User: How does an antibody grip a surface that mixes charged side chains, greasy patches and exposed backbone? My target is a bacterial isochorismatase family protein.

Target sequence: MKALLIIDMQKSLFKTPRHDFNGVVSRINTLADELRKAGGLVIYIQHNGAKEDDLLEGSQGWEIIDELDKSETDFRLTKTACDAFYQTELEALLKSKGITEVVITGAATEFCVDTSLRACLSKGFNVTAISDGHTTANREHLSAEQIIKHHNWSWENLIIPNVDIKIVTASEAIETRKF

Starting antibody Fv: VH: EVQLVESGGGLVQPGGSLRLSCAASGFDFMFAYMNWVRQAPGKGLEWVGEIRTKIKGYTTHYAESVKGRFTISRDDSKNSLYLQMNSLKTEDTAVYYCARGKSNVETVWDQIGGFDPWGQGTTVTVSS VL: DIVMTQTPLSLSVTPGQPASISCKSSQSLLYERGGNKLNWVLQKPGQSPQRLIYEASNRASGVPDRFSGSGSGTDFTLKISRVEAEDVGVYYCMQNLGGPTFGQGTKLEIK

Backbone model:
């Protein structure tokens, strides 16, 4: 059974432009709808951050962006580190629901998405990373597009026995029923 | 449907012991903080204690009136909450309720706050 | 510990009329500029307690919209815009900022 993680898609974090925001949101919504129909889990991860970042739990900036479709069956967890498993119920939730494969989406590619993806693998979950389902901002030394491309390449080339990692577009995941 | 059902109440002498159980169903028990609340005859509600989840180390907290005498435990594999009551006093006579508190896993649109649900209660009478 | 004081302790209301119950805490229940850790609980005659209001102003599922909670900090109010016969019982406020404590209860009766 599969779970879709939607990492840190919060209002404050999108005050700064992110690469292909509308496309990423549209693809996440499509994946979530298809996964719900197939009996999989949709899990929103929200980062609890500092007041100066408008990420205090319950603040306006902490809320999930309105552009994402939410369902009464979706789960929500809060976290305080880039690793979505660190001191959270995420591992217990996935195991209690019989999840063996985790589909990764959200922001930021090089921070919470990367960290949580690698943590999934280390904990023995199979991972499908949606190559066009995560995003970031331009950084001083790299464009958002370069960061996204490099991380997709890096993940595809990770060396880890006994678990599978696949890097596919949202369309590929839906067409091949990889989600 | 979300349910909590207490059992194990009865008559016991002062200085005695009794163990209460609470069976949970219809929700993910392992992610909820669980509470005991009591009500003496003709009196108001009094919180007894809580037990937190596995990720929180199953930590417990107690009202001062029961600290050192009562122990809360849980078995997540059986969806069960327990209250071990030792060195019982006549003032421990009450109806004992279990109640679900904070959850560490929530649906996106439903915030669980306060105590919900409450069980039906089990009566403990401490009398010589 | 945090002391919760309810007024009045007893209230007799004509059906269809409004009712108001006050709850005061010995210290602020505001939590990190978020919500107030104040709840209202109803115990109907012969029944177990049931959640009515949480976080000062949010109605629990299935609670009629004639019930409303308000207030912040140390002063909170439960209002019933139009009392019905089914509303009889004892109303408790409860704080859960620290170890939970309850008010004394307010008994609501119909005239």
């Amino acid at each position: 059974m599969k779970a879709l993680l939607i990492i840190d898609m919060q209002k404050s974090l999108f005050k700064t432009p992110r690469h292909d925001f509308n496309g990423v949101v549209s693809r996440i919504n499509t994946l979530a709808d298809e996964l719900r129909k197939a009996g999989g889990l949709v899990i929103y991860i929200q980062h609890n951050g500092a007041k100066e970042d408008d990420l205090l739990e319950g603040s306006q900036g902490w809320e999930i962006i309105d552009e994402l479709d939410k369902s009464e069956t979706d789960f929500r967890l809060t976290k305080t580190a880039c690793d979505a498993f660190y001191q959270t119920e995420l591992e217990a939730l996935l195991k209690s629901k019989g999840i063996t494969e985790v589909v990764i989406t959200g922001a930021a590619t090089e921070f919470c998405v990367d960290t949580s993806l690698r943590a999934c693998l280390s904990k023995g979950f199979n991972v499908t990373a949606i190559s066009d389902g995560h995003t970031t901002a331009n950084r001083e030394h790299l464009s958002a597009e370069q960061i996204i491309k490099h991380h997709n390449w890096s993940w595809e080339n990770l060396i880890i026995p006994n678990v599978d990692i696949k890097i596919v577009t949202a369309s590929e995941a839906i067409e091949t029923r990889k989600f | 449907e979300v349910q909590l059902v207490e059992s194990g109440g009865g008559l016991v002498q002062p200085g005695g012991s009794l163990r209460l159980s609470c069976a949970a169903s219809g929700f993910d028990f392992m992610f909820a903080y669980m509470n005991w609340v009591r009500q003496a005859p003709g009196k108001g509600l009094e919180w007894v204690g809580e037990i937190r989840t596995k990720i929180k180390g199953y930590t417990t907290h107690y009202a001062e009136s029961v600290k050192g005498r009562f122990t809360i435990s849980r078995d997540d594999s059986k969806n069960s909450l327990y209250l071990q009551m030792n060195s019982l006093k006549t003032e421990d006579t009450a109806v004992y309720y279990c109640a679900r508190g904070k959850s560490n896993v929530e649906t996106v649109w439903d915030q669980i706050g306060g105590f919900d649900p409450w069980g039906q209660g089990t009566t403990v009478t401490v009398s010589s | 510990d945090i002391v919760m004081t309810q007024t009045p302790l007893s209230l007799s209301v004509t059906p269809g009329q409004p009712a108001s119950i006050s709850c005061k805490s010995s210290q602020s229940l505001l939590y990190e500029r978020g919500g107030n850790k104040l709840n209202w609980v109803l115990q109907k005659p012969g029944q177990s307690p049931q959640r009515l209001i949480y976080e000062a102003s949010n109605r629990a599922s299935g609670v009629p919209d004639r019930f409303s909670g308000s207030g912040s900090g140390t002063d909170f109010t439960l209002k019933i815009s139009r009392v019905e016969a089914e509303d009889v019982g004892v109303y408790y406020c409860m704080q859960n900022l620290g170890g939970p404590t309850f008010g004394q209860g307010t008994k609501l009766e119909i005239k």

Advisor: It has to cover nonpolar surface while finding partners for the polar groups it takes away from water. Every structure and binding outcome here comes from computation rather than measurement. Numbering is sequential along each chain. Antibody residues are marked heavy or light, and all others belong to the target.

User: Heavy Trp109 in CDR-H3 lies against Lys70, Ser71 and Glu72, hydrogen bonding to the Ser71 backbone. What does W109K do?

Advisor: Predicted affinity increases, and this design becomes the baseline. The lysine rests on Glu72, and their backbones hydrogen bond. Shedding the bulky indole may let the loop settle differently.

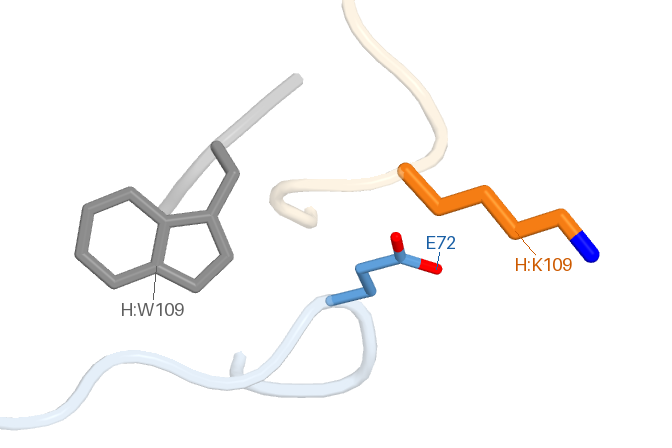
Heavy W109K beside Glu72, with the old side chain gray, the new one orange and target residues blue. Throughout, dashed lines are the polar contacts of just the one model drawn; the text counts only contacts that most of the models share.

User: Heavy Asp28 forms a salt bridge with Lys97, and heavy Val105 touches Phe75, Glu89 and Leu93. What about D28N/V105A?

Advisor: Computed binding goes down sharply. The complex cannot be placed reliably, so the new contacts are unknown. Lost charge, lost hydrophobic bulk or both could be responsible.

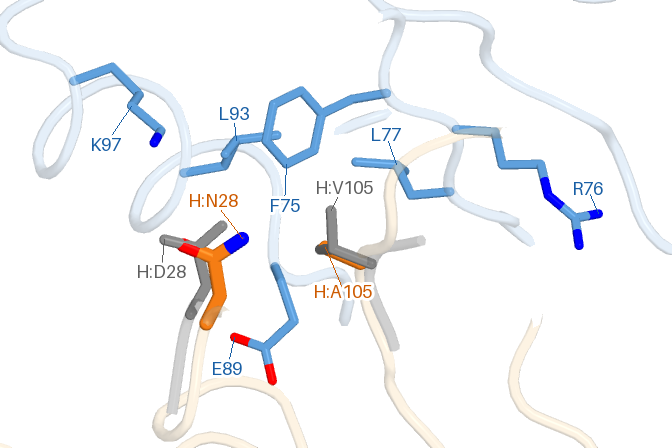
Heavy D28N/V105A with Phe75, Glu89, Leu93 and Lys97.

User: And heavy V108F? The valine touches Ser71 and Glu72, pairing with the latter's backbone.

Advisor: This mutation is expected to enhance affinity and joins the baseline. Phenylalanine reaches Tyr44, Ile64, Lys70, Glu72, Asp74 and Arg76, with backbone hydrogen bonds to Glu72 and Asp74. The ring probably fills a hollow that valine cannot span.

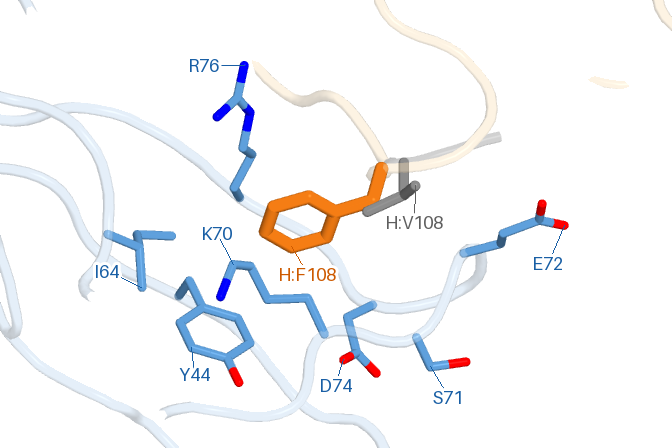
Heavy V108F among Tyr44, Ile64, Lys70 and Arg76.

User: Heavy Phe31 covers Glu89, Ala92 and Leu93, while heavy Glu106 holds Arg76 by backbone pairing and a salt bridge. How does F31I/E106I fare?

Advisor: Predicted affinity decreases greatly. Heavy Ile31 keeps the same neighbours, and heavy Ile106 still touches Arg76 and pairs with its backbone. The missing salt bridge is a plausible cause, though losing the ring may also matter.

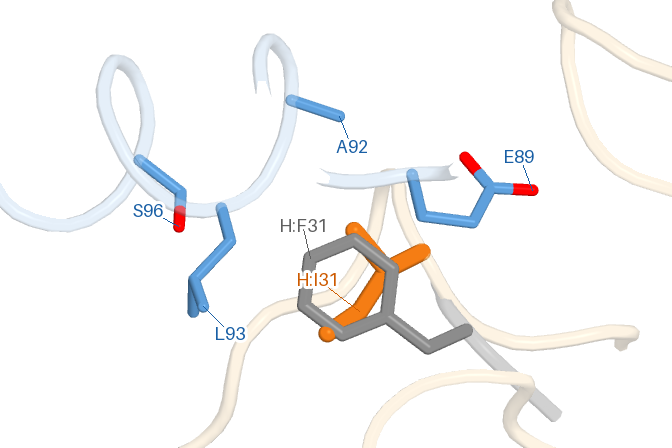
Heavy F31I against Glu89, Ala92 and Leu93.

User: Suppose heavy Phe108, which reaches Tyr44 and Ile64, takes a charge through F108E?

Advisor: That is predicted to be very damaging. Glutamate loses both contacts and forms a salt bridge with Arg76, while heavy Glu106 loses its own. The two acids may compete for one arginine.

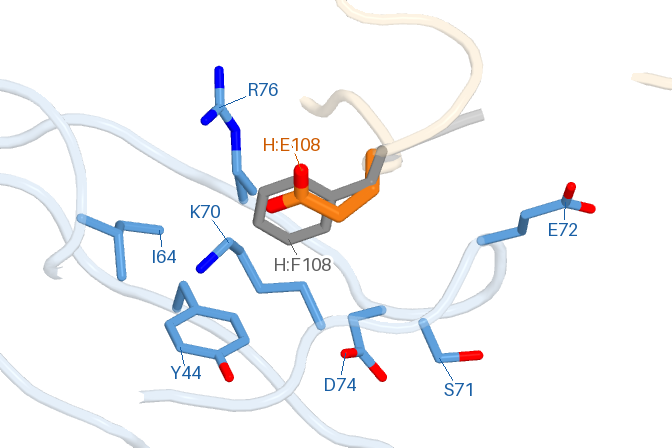
Heavy F108E with Tyr44, Ile64 and Arg76.

User: Heavy Asn104 hydrogen bonds to Glu89, and heavy Thr107 lies along Thr73, Asp74 and Phe75. What happens with N104L/T107I?

Advisor: Computed binding goes down. Leucine touches Glu89 without the hydrogen bond, and isoleucine keeps Asp74 and Phe75 but loses Thr73. This design alone cannot separate the two effects.

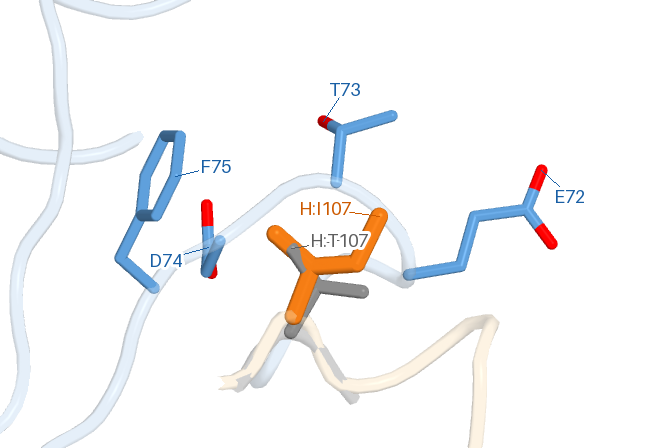
Heavy T107I alongside Thr73, Asp74 and Phe75.

User: What if heavy F108K replaces the ring against Tyr44 and Ile64 with a positive side chain?

Advisor: It is expected to reduce affinity. Lysine holds only Glu72, and the salt bridge from heavy Glu106 to Arg76 disappears, suggesting that the ring also steadies its neighbours.

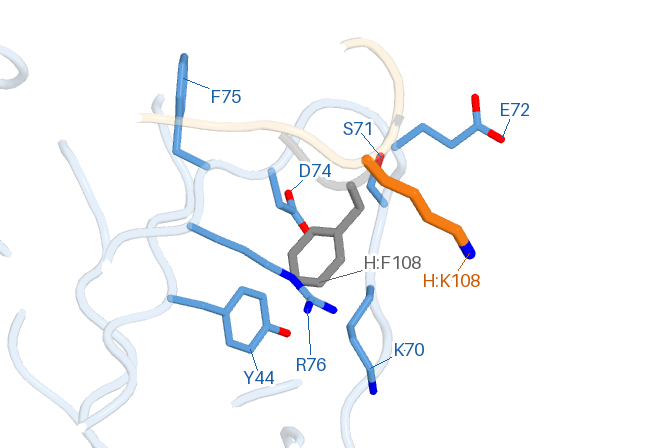
Heavy F108K with Tyr44, Glu72 and Arg76.

User: In CDR-L1, light Arg33 leans on Leu56. How does R33F compare?

Advisor: Predicted affinity decreases. Phenylalanine only grazes Leu56, so its nonpolar ring apparently finds little to cover.

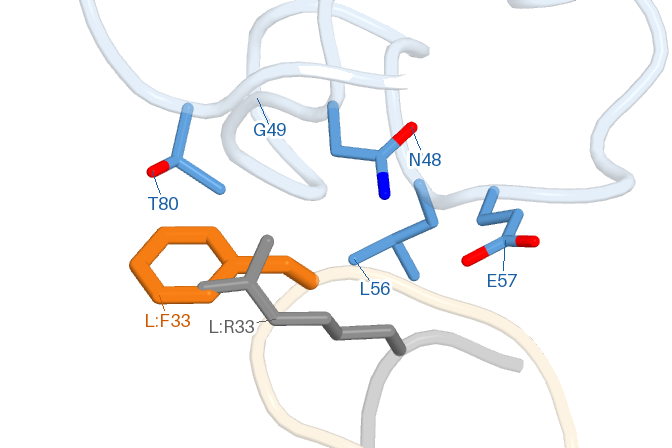
Light R33F near Leu56 and Glu57.

User: Heavy Ile55 in CDR-H2 touches Gln87 and Glu89. What about heavy I55L/light R33D, which also replaces that arginine on Leu56?

Advisor: The pair is predicted to be advantageous, and both mutations enter the baseline. Leucine adds contact with Thr88, aspartate just brushes Leu56 and Glu57, and heavy Asn104 loses its hydrogen bond to Glu89. Leucine's shape may fit better, but neither mutation can be credited alone.

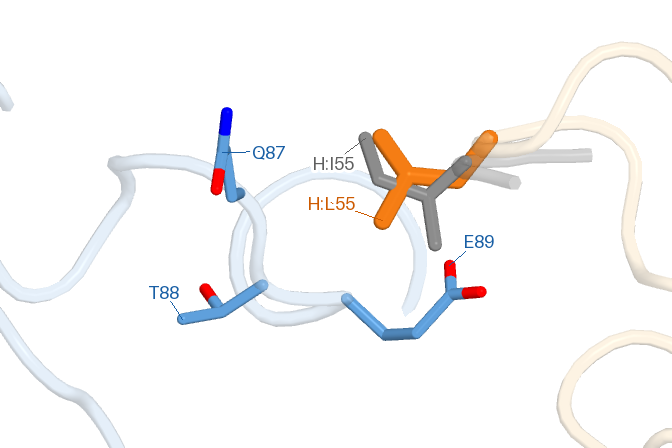
Heavy I55L against Gln87, Thr88 and Glu89.

User: Heavy Phe108 pairs with the Glu72 and Asp74 backbones besides burying its ring. What does F108P do?

Advisor: Computed binding goes down steeply. Proline touches only Glu72, both backbone bonds vanish, and heavy Glu106 loses its salt bridge, although heavy Asn104 regains its hydrogen bond. Proline is rigid and lacks an amide hydrogen, which probably disrupts the pairing.

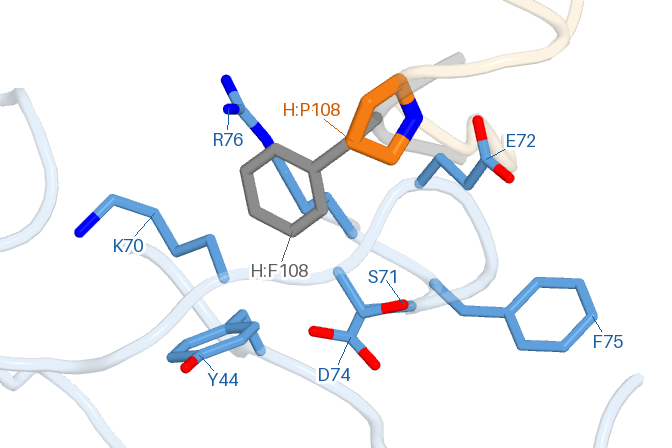
Heavy F108P with Glu72, Asp74 and Arg76.

User: And heavy D28K/N104P, where the original residues bridge to Lys97 and touch Glu89, respectively?

Advisor: Predicted affinity decreases greatly, and no dependable bound arrangement emerges. The new lysine might repel Lys97, and proline might distort CDR-H3, but there are no contacts to check either idea against.

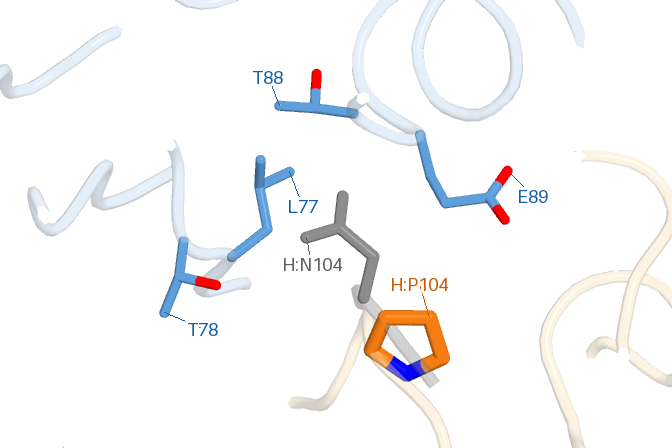
Heavy N104P with Leu77, Thr88 and Glu89.

User: Light Gly34 has no consistent partner, while heavy Phe108 sits among Tyr44, Ile64 and their neighbours. What comes of heavy F108R/light G34R?

Advisor: This design is expected to reduce affinity. Light Arg34 gains a salt bridge to Glu57 and a hydrogen bond to its backbone. However, heavy Arg108 merely skims Glu72, and heavy Thr107 leaves Thr73. Losing the ring probably outweighs any gain.

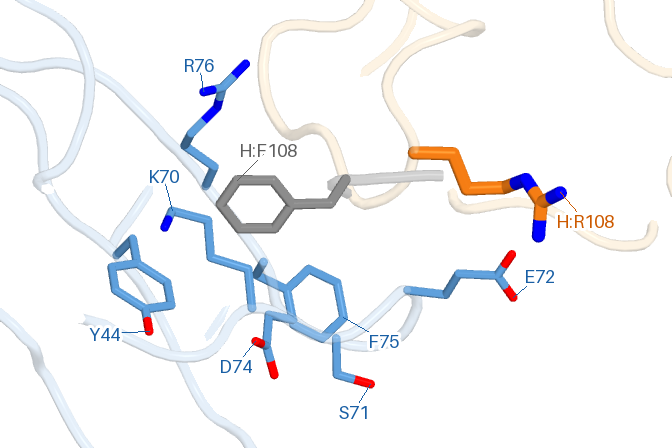
Heavy F108R with Tyr44, Glu72 and Arg76.

User: Heavy Leu55 spans Gln87, Thr88 and Glu89, and heavy Asn104 also touches Glu89. What about L55F/N104F?

Advisor: It is predicted to be severely damaging. Heavy Phe55 keeps the same partners, while heavy Phe104 makes only glancing contact with Arg76, Leu77 and Glu89. Two rings may be too bulky around Glu89.

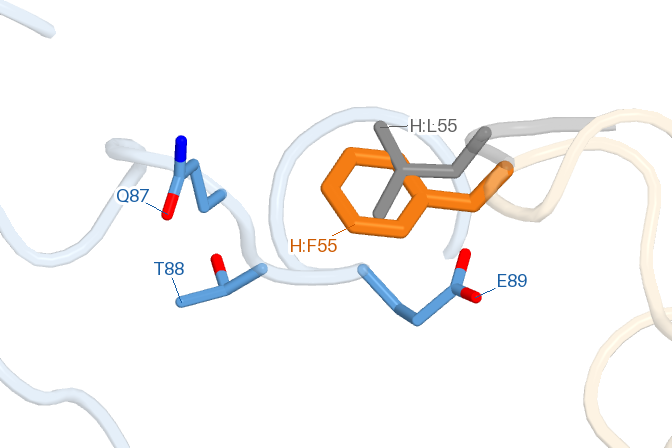
Heavy L55F beside Gln87, Thr88 and Glu89.

User: How does heavy N104L fare alone, replacing the asparagine against Glu89?

Advisor: Computed binding is essentially unchanged, and the baseline stays. Leucine also rests on Glu89. This points toward heavy T107I in the earlier pair, though that baseline still had an asparagine hydrogen bond to lose.

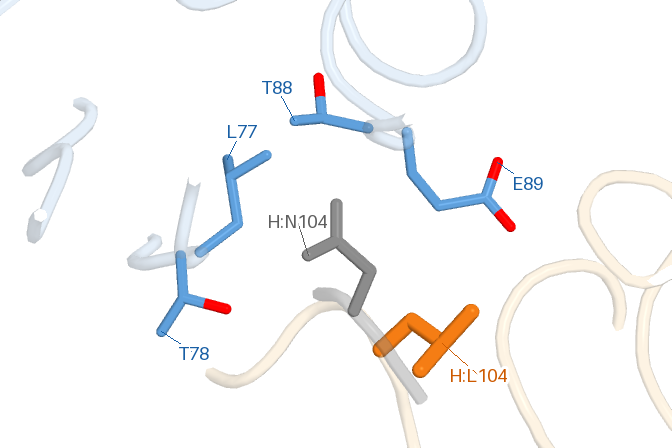
Heavy N104L near Leu77 and Glu89.

User: Light Gly35 makes no lasting target contact. What does G35D do?

Advisor: It is predicted to be tolerated, with no clear gain, and is not kept. Aspartate finds no steady partner either. Heavy Asn104 recovers its hydrogen bond to Glu89, apparently to little effect.

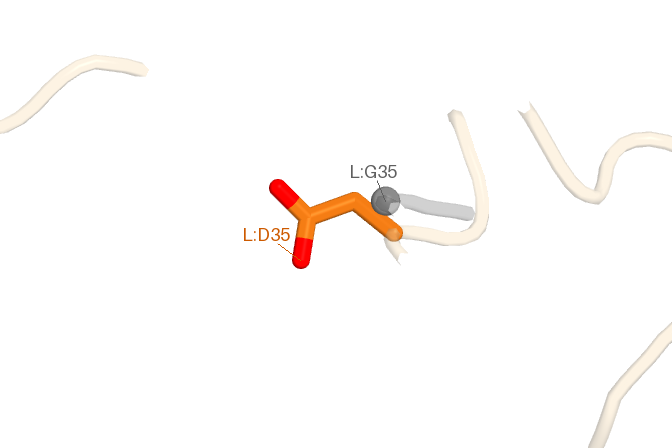
Light G35D, with no target residue close enough to draw.

User: Which design is best overall?

Advisor: The one carrying heavy I55L/V108F/W109K and light R33D. Its predicted affinity is far above the start's, with moderate confidence in the modelled interface.

Its sequence: VH: EVQLVESGGGLVQPGGSLRLSCAASGFDFMFAYMNWVRQAPGKGLEWVGEIRTKLKGYTTHYAESVKGRFTISRDDSKNSLYLQMNSLKTEDTAVYYCARGKSNVETFKDQIGGFDPWGQGTTVTVSS VL: DIVMTQTPLSLSVTPGQPASISCKSSQSLLYEDGGNKLNWVLQKPGQSPQRLIYEASNRASGVPDRFSGSGSGTDFTLKISRVEAEDVGVYYCMQNLGGPTFGQGTKLEIK

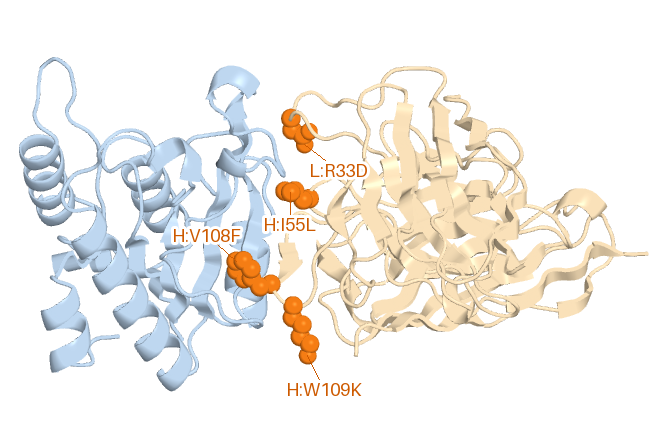
The whole complex, with the target pale blue, the antibody pale orange and the mutated side chains as orange spheres.

User: So what does this target want from a binder?

Advisor: The predictions favor a CDR-H3 that pairs with the backbone of Glu72, Asp74 and Arg76. They prefer phenylalanine at heavy 108, reaching Tyr44 and Ile64, and lysine over tryptophan at heavy 109.

Less certainly, since the evidence comes from paired mutations, they favor acids at heavy 28 and 106 facing Lys97 and Arg76, and threonine at heavy 107. The same goes for nonpolar cover from heavy Phe31, Leu55 and Val105 around Glu89 and Leu93.

They argue against charge or proline at heavy 108, rings at heavy 55 and 104 together, and phenylalanine at light 33. A new salt bridge is not expected to make up for losing a well-seated ring.